Biochemist: A helical methionine sits amid the binding site on our target, an oxidoreductase from a Gammaproteobacteria bacterium.

The target sequence is: MSRIILDGAITESTWTTVEAGADHSAANVLVTIDDYAADPGLQGRKDAGVWVAADDDIDRLQAHVGSLELIALHFPAFTDGRALSHATTLRMRMGYTGELRAIGDVRRDQIEHMLRCGINAFELPEGADVDAALDGLKEFSHSYQTSTNTPEPLFRKRS

The starting nanobody is: QVQLQESGGGLVQAGGSLRLSCAASGNIANIVGMGWYRQAPGKEREFVAGIFRNGIEMYADSVKGRFTISRDNAKNTVYLQMNSLKPEDTAVYYCAVLKALFTKRIRMRFYWGQGTQVTVSS

A model of the two together, with the target as the first chain:
Amino acid sequence: MSRIILDGAITESTWTTVEAGADHSAANVLVTIDDYAADPGLQGRKDAGVWVAADDDIDRLQAHVGSLELIALHFPAFTDGRALSHATTLRMRMGYTGELRAIGDVRRDQIEHMLRCGINAFELPEGADVDAALDGLKEFSHSYQTSTNTPEPLFRKRS
Amino acid sequence: QVQLQESGGGLVQAGGSLRLSCAASGNIANIVGMGWYRQAPGKEREFVAGIFRNGIEMYADSVKGRFTISRDNAKNTVYLQMNSLKPEDTAVYYCAVLKALFTKRIRMRFYWGQGTQVTVSS
């Protein structure tokens, strides 16, 4: 059980990732793309989702984006552009509207970047100050809504 | 509610060019991406091009190299420059906006314009 940020709120999550070929009979399990594609029983469960490695072929999820409610994107490093590319592809090209969760090397100062790519759930590493991370995210959302134009250099690239 | 106004459609000869515009107004908070979809008669709506707030651009394979998406941040307007048009590009083109919603369980939501007709004659 972990505290995550989902849709701008702290939420307790019981979802667990399982490795390829592992037992996935438990509730609230995130499996590999291979295991999900190979098991129609998983595809019928609302308490089964997929976790995606940065080097996975995201196109394999095309047939399933309409039924999946949770896709987790693994960041092997917080700067990994492949995981961000998966996020934008799922959102705009594939039309995925479910939960898109960042897992792995998730840093609180990168959450704005991830959100701007369509990620809406953030599982920070053990020991992280999730409350401080949420406060930062709320300040970002509020500043954007009020249109206060005090751009940081990072924001010049954001459109 | 966000409101989307498309413009720039019309009739053009094959090989020609058009530029579509889509201005977003009203509730424009938390827009993370804007883009274009199209729907030909009897077919499903398909993705054409998108641009995220961070500048990432995406294109359908069928339009890569011919279409260019761009954004004017000051006007909250997205443009689609369509070059080397083919008869198979004939469709209604819909502006799309993806917003992050933090007030309810719905997390990402698409909003759609009314569409603009593009007709490419052979």

How do they meet?

Structural biologist: The structures and binding changes here are computed predictions, not observations. Numbering runs sequentially along each chain, without an antibody scheme. That methionine, target Met92, lies against binder Phe47, Phe52 and Phe110, and its backbone hydrogen-bonds to binder Tyr37. All substitutions are in the binder.

Biochemist: Phe52 in CDR2 touches target Thr88, Met92 and Cys117. What is expected of Phe52Ile?

Structural biologist: Binding is likely comparable, so the starting design stays. Isoleucine loses Cys117 but keeps the other contacts, which apparently suffice here.

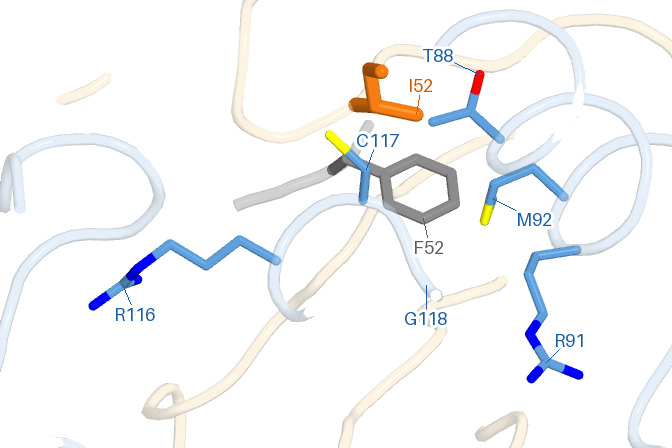
Phe52Ile, with the old side chain gray, the new one orange, and target residues including Thr88, Met92 and Cys117 blue. Dashes in these pictures mark polar contacts in a single prediction; the text follows the consensus of the predictions, so the two can differ.

Biochemist: Gly35 grazes target Met92, and Phe102 rests against target Asp7. How would binding shift with Gly35Asp plus Phe102Tyr?

Structural biologist: It is predicted to weaken greatly, and no reliable pose emerges. A carboxylate crowded beside Met92 could be costly, but neither substitution is tested alone.

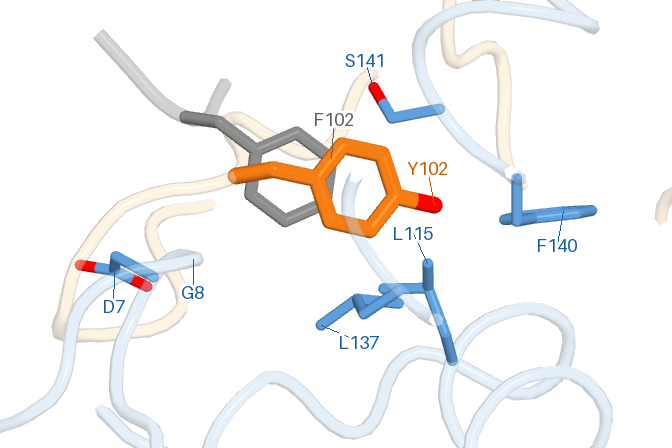
Phe102Tyr, overlaid on the earlier pose, near target Asp7 and Gly8.

Biochemist: Met58 contacts target Thr88, Thr89 and Arg93. How does Met58Leu fare?

Structural biologist: It fares better in the prediction and becomes the best design so far. The binder shifts, setting Leu58 against target Thr88 and Met92, Asn54 against target His113, and Ile56 against target Leu84. The shorter, branched side chain may seat CDR2 more snugly.

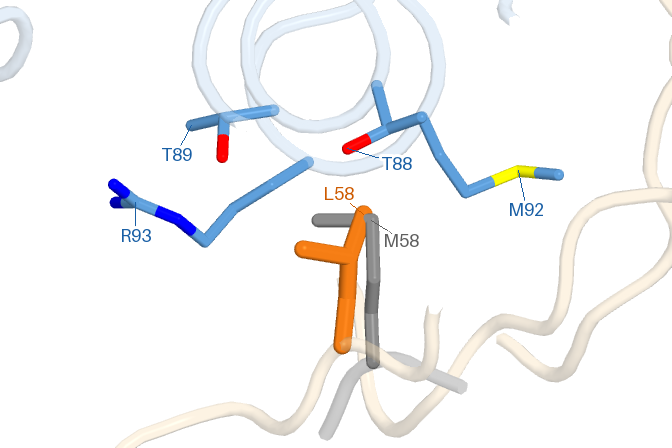
Met58Leu beside target Thr88, Thr89, Met92 and Arg93.

Biochemist: Phe52 now touches target Arg91 too. What is the outlook for Phe52Leu?

Structural biologist: Binding is likely impaired. Leucine keeps target Thr88 and Met92 but loses Arg91 and Cys117, and binder Arg53 and Asn54 lose contacts as the pose moves. Since isoleucine is tolerated in the starting design, side-chain shape or the Leu58 background may matter.

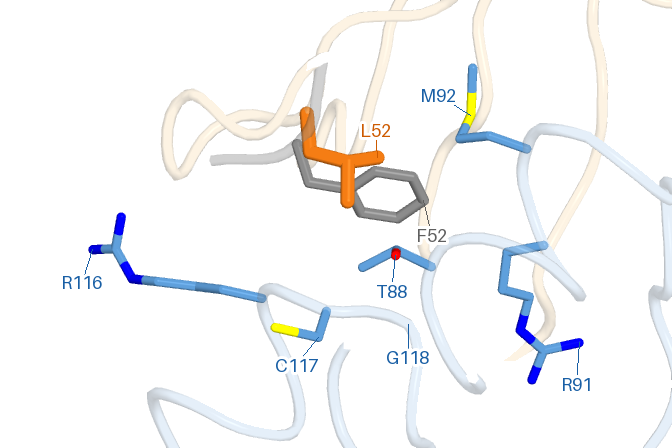
Phe52Leu among target Thr88, Arg91, Met92 and Cys117.

Biochemist: And if that same phenylalanine takes on Phe52Tyr?

Structural biologist: Predicted binding strengthens greatly, and Tyr52 is carried forward. It lies against target Thr88, Met92 and Cys117 and hydrogen-bonds to the backbone of Thr88 and Met92, so its hydroxyl probably anchors the ring to the helix. In the adjusted pose, binder Leu98 reaches Met92, and binder Arg105 forms a salt bridge with target Asp7.

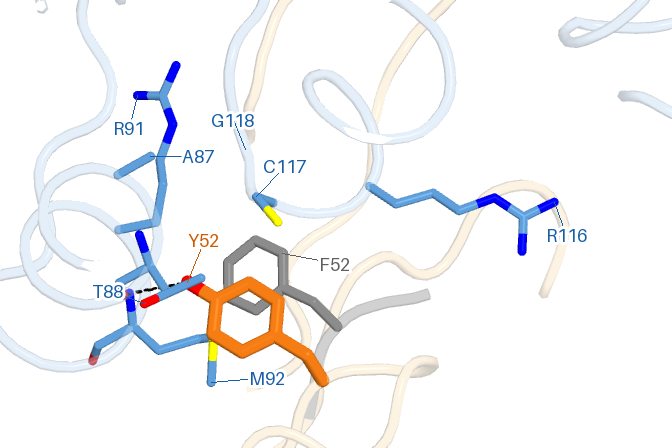
Phe52Tyr beside target Thr88, Met92 and Cys117.

Biochemist: Tyr52 holds that helix, while Met108 touches target Arg91 and Gly118. How does Tyr52Trp with Met108Ile fare?

Structural biologist: Far worse, by prediction. Tryptophan trades the hydrogen bonds to Thr88 and Met92 for one to the backbone of target Arg116, and Ile108 keeps only Arg91. The pose shifts, breaking the Asp7 salt bridge and parting binder Phe110 from Met92. Either substitution could be responsible.

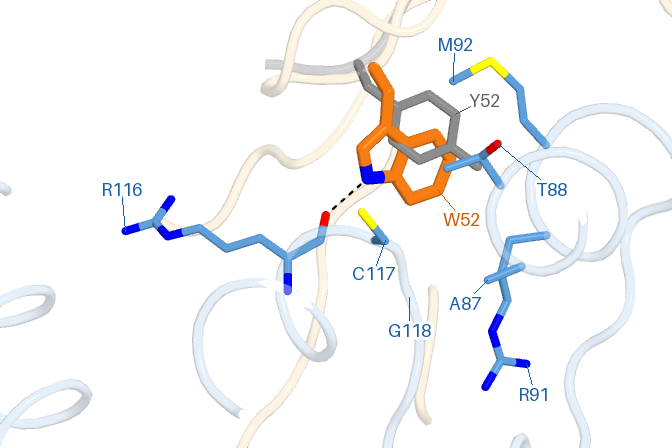
Tyr52Trp in the double variant, near target Thr88, Met92 and Arg116.

Biochemist: What is expected of Tyr52Trp alone?

Structural biologist: Binding is likely much impaired, with no dependable pose. This substitution is enough to do the damage, presumably because the indole is too bulky and lacks tyrosine's hydroxyl.

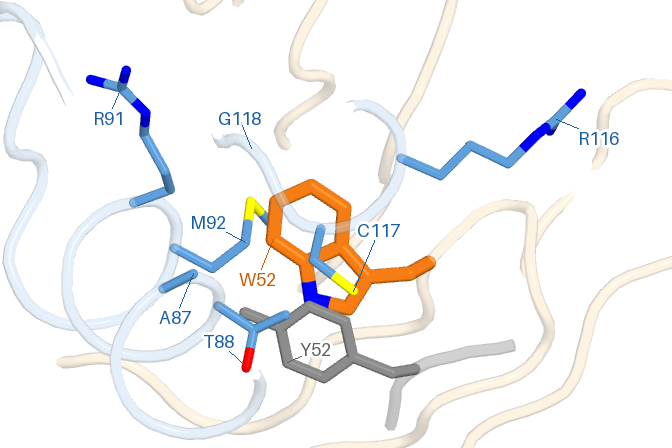
Tyr52Trp alone, near target Thr88, Met92 and Cys117.

Biochemist: Leu58 touches target Thr88, while Arg107 now has no stable partner. How would Leu58Ala plus Arg107Lys shift binding?

Structural biologist: It would weaken sharply, the model predicts, and the pose is uncertain. Alanine may leave a gap over Thr88, though the lysine's share cannot be separated.

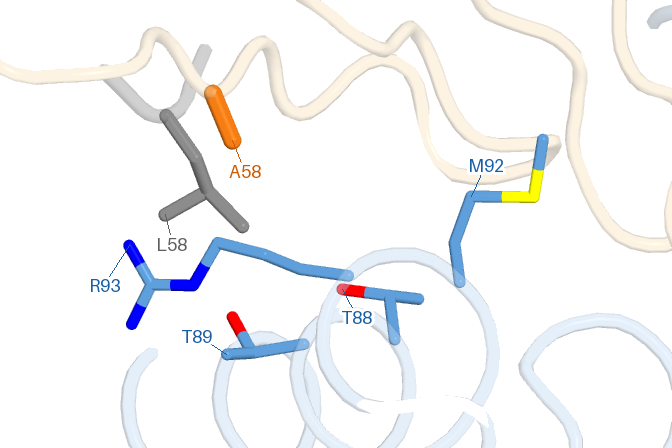
Leu58Ala near target Thr88 and Met92.

Biochemist: Leu98 in CDR3 lies against target Arg91 and Met92. How does Leu98Ser fare?

Structural biologist: It is predicted to fare far worse, without a trustworthy pose. Small, polar serine probably cannot replace leucine's nonpolar cover over the methionine and the arginine's stem.

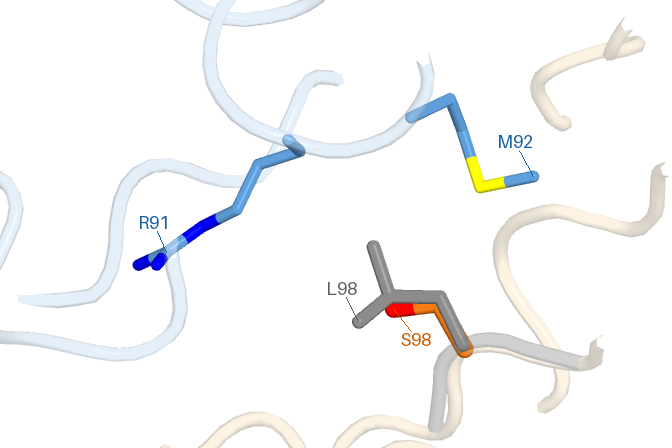
Leu98Ser, overlaid on the earlier pose, beside target Arg91 and Met92.

Biochemist: Arg53 now makes no lasting contact. What is expected of Arg53Val?

Structural biologist: Likely comparable binding, so arginine stays. Valine finds no partner either, suggesting that this side chain contributes little in this pose.

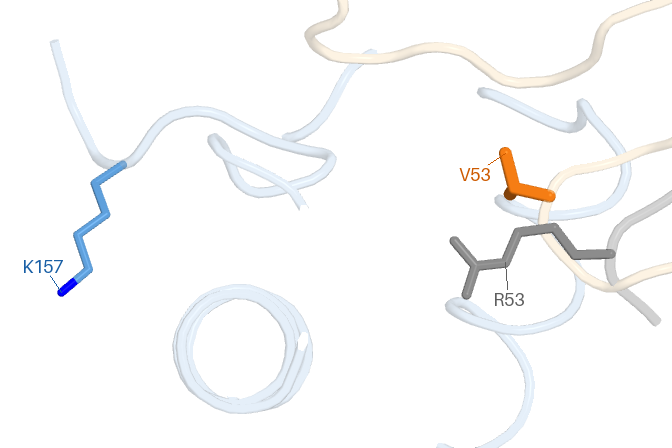
Arg53Val with target Lys157.

Biochemist: Thr103 also lacks a steady partner. How would binding respond to Thr103His?

Structural biologist: It is expected to weaken greatly. Histidine makes no lasting contact, while target Asp7 loses its salt bridge to binder Arg105 and gains a backbone hydrogen bond with binder Ile106. CDR3 may rearrange, but the contacts don't explain so large a drop.

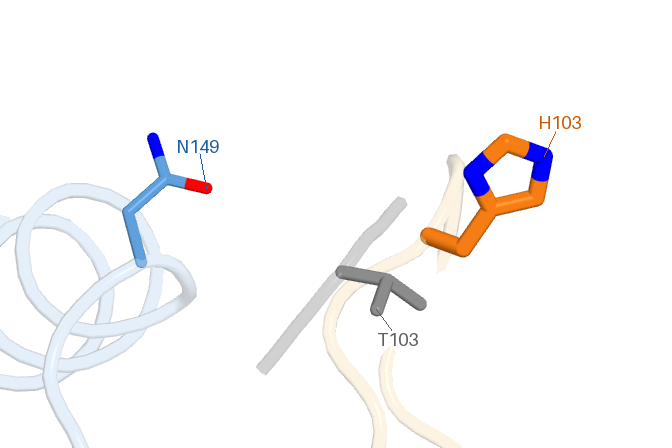
Thr103His with target Asn149.

Biochemist: Neither Arg53 nor Arg107 steadily engages the target. How does Arg53Ser with Arg107Pro fare?

Structural biologist: Better, in the model, and both join the best design so far. Pro107 settles against target Gly98 and Glu99, while Ser53 only brushes target Arg116. The shifted pose brings Asn54 onto Arg116 and Met108 onto target Thr97, giving up the Asp7 salt bridge and a hydrogen bond to target Asn120. Proline may stiffen CDR3 usefully, but the credit belongs to the pair.

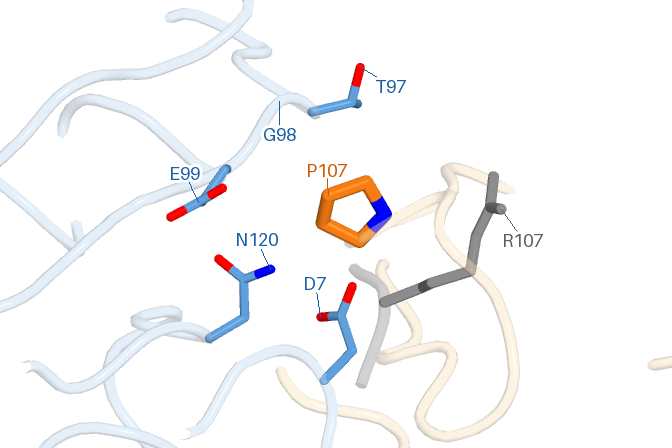
Arg107Pro near target Thr97, Gly98 and Glu99.

Biochemist: Met108 now spans target Arg91, Thr97 and Gly118. What is the outlook for Met108Val?

Structural biologist: Binding is likely impaired. Valine loses Gly118, and binder Pro107 comes away from target Gly98. Methionine's longer, flexible chain seems better able to bridge this patch.

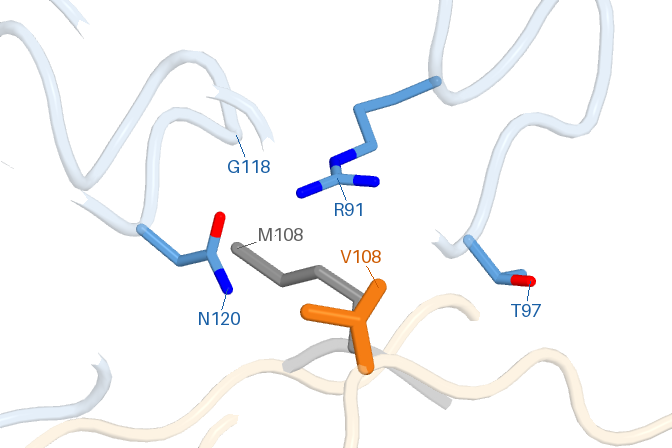
Met108Val among target Arg91, Thr97 and Gly118.

Biochemist: Val32 in CDR1 skims target Leu115, Arg116 and Gly118. Would Val32Ile shift binding?

Structural biologist: No real shift is predicted, so valine stays. Isoleucine skims the same residues. New hydrogen bonds, from binder Asn30 to target Tyr144 and binder Tyr37 to the backbone of target Arg93, apparently bring no net benefit.

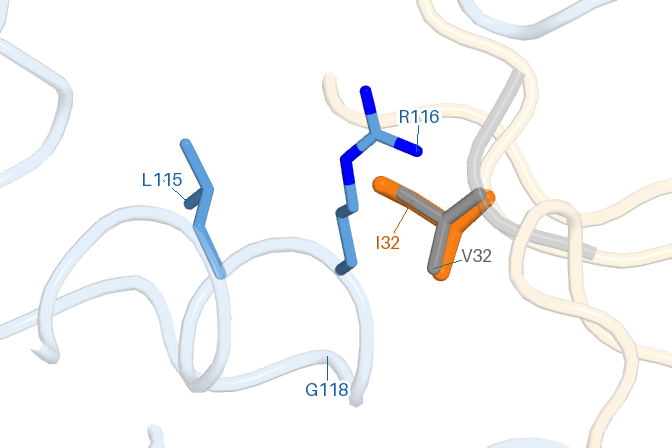
Val32Ile near target Leu115, Arg116 and Gly118.

Biochemist: Gly33 lightly touches target Met92. How does Gly33Arg fare?

Structural biologist: Far worse in the prediction, with no convincing pose. There is probably no room for arginine so near Met92, or the loop may need glycine's flexibility.

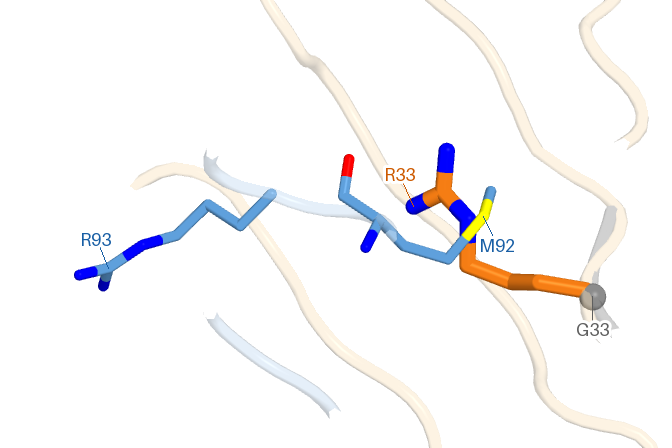
Gly33Arg, overlaid on the earlier pose, near target Met92 and Arg93.

Biochemist: Ala29 has no regular contact. What is expected of Ala29Ser?

Structural biologist: Binding is likely comparable, and alanine stays. Serine just grazes target Glu152, probably too lightly to matter.

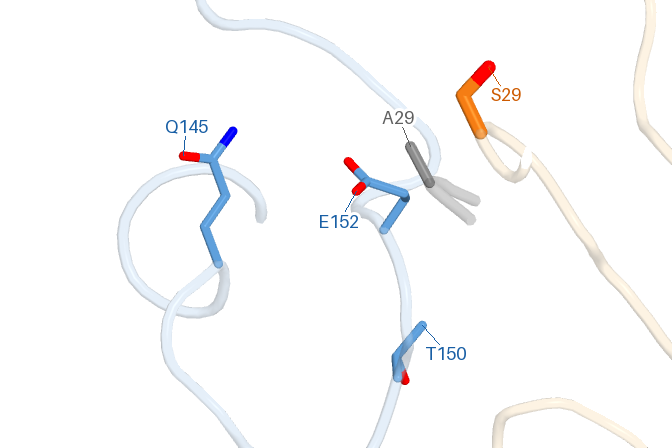
Ala29Ser with target Gln145, Thr150 and Glu152.

Biochemist: Tyr52 still hydrogen-bonds to target Thr88 and Met92. How would Tyr52Phe shift binding?

Structural biologist: It is predicted to weaken. Phenylalanine lies against target Thr88, Arg91, Met92 and Cys117 in a shifted pose, but the hydrogen bonds are gone. Only the hydroxyl is removed, which supports its role as an anchor.

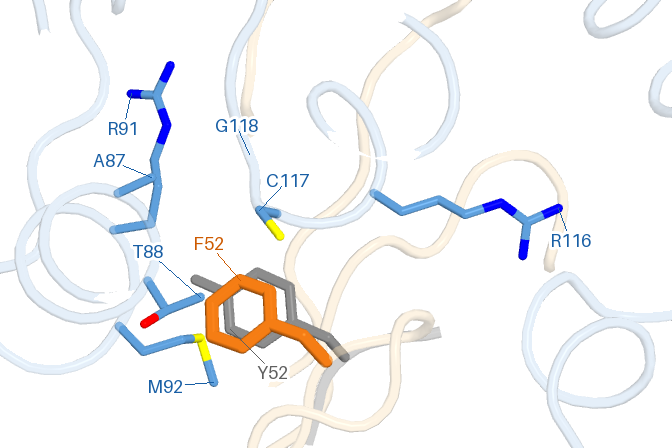
Tyr52Phe beside target Thr88, Arg91, Met92 and Cys117.

Biochemist: Which design is best overall?

Structural biologist: The one carrying Phe52Tyr, Arg53Ser, Met58Leu and Arg107Pro, predicted to bind far better than the start, with a confidently modelled interface.

Its sequence is: QVQLQESGGGLVQAGGSLRLSCAASGNIANIVGMGWYRQAPGKEREFVAGIYSNGIELYADSVKGRFTISRDNAKNTVYLQMNSLKPEDTAVYYCAVLKALFTKRIPMRFYWGQGTQVTVSS

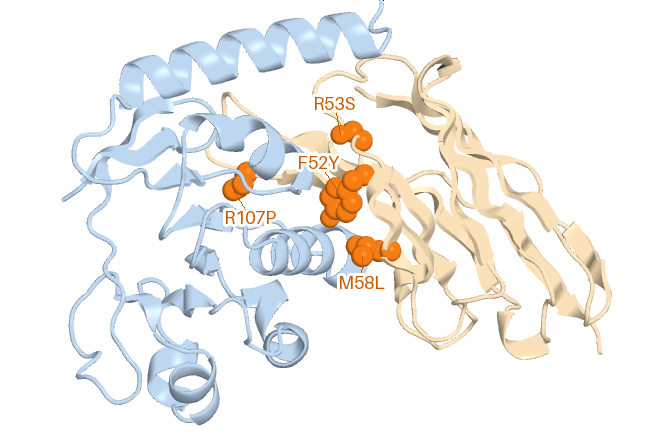
The final complex, with the target pale blue, the binder pale orange, and side chains differing from the start as orange spheres.

Biochemist: What does this target want from a binder?

Structural biologist: The predictions favor nonpolar cover around target Thr88, Arg91 and Met92, plus hydrogen bonds to that helix's backbone. On the binder, tyrosine at 52 supplies both, supported by Tyr37, Phe47, Ile56, Phe110 and leucines at 58 and 98. They also favor long, flexible methionine at 108 and, in company with Ser53, proline at 107 against target Gly98 and Glu99. Binder Phe102 touches target Asp7, where a salt bridge appears dispensable.

Binder positions 29, 32 and 53 tolerate the substitutions tried. The predictions argue against tryptophan at 52, serine at 98, valine at 108, arginine at 33 and histidine at 103. Those last two warn that a position with little target contact is not necessarily free to change.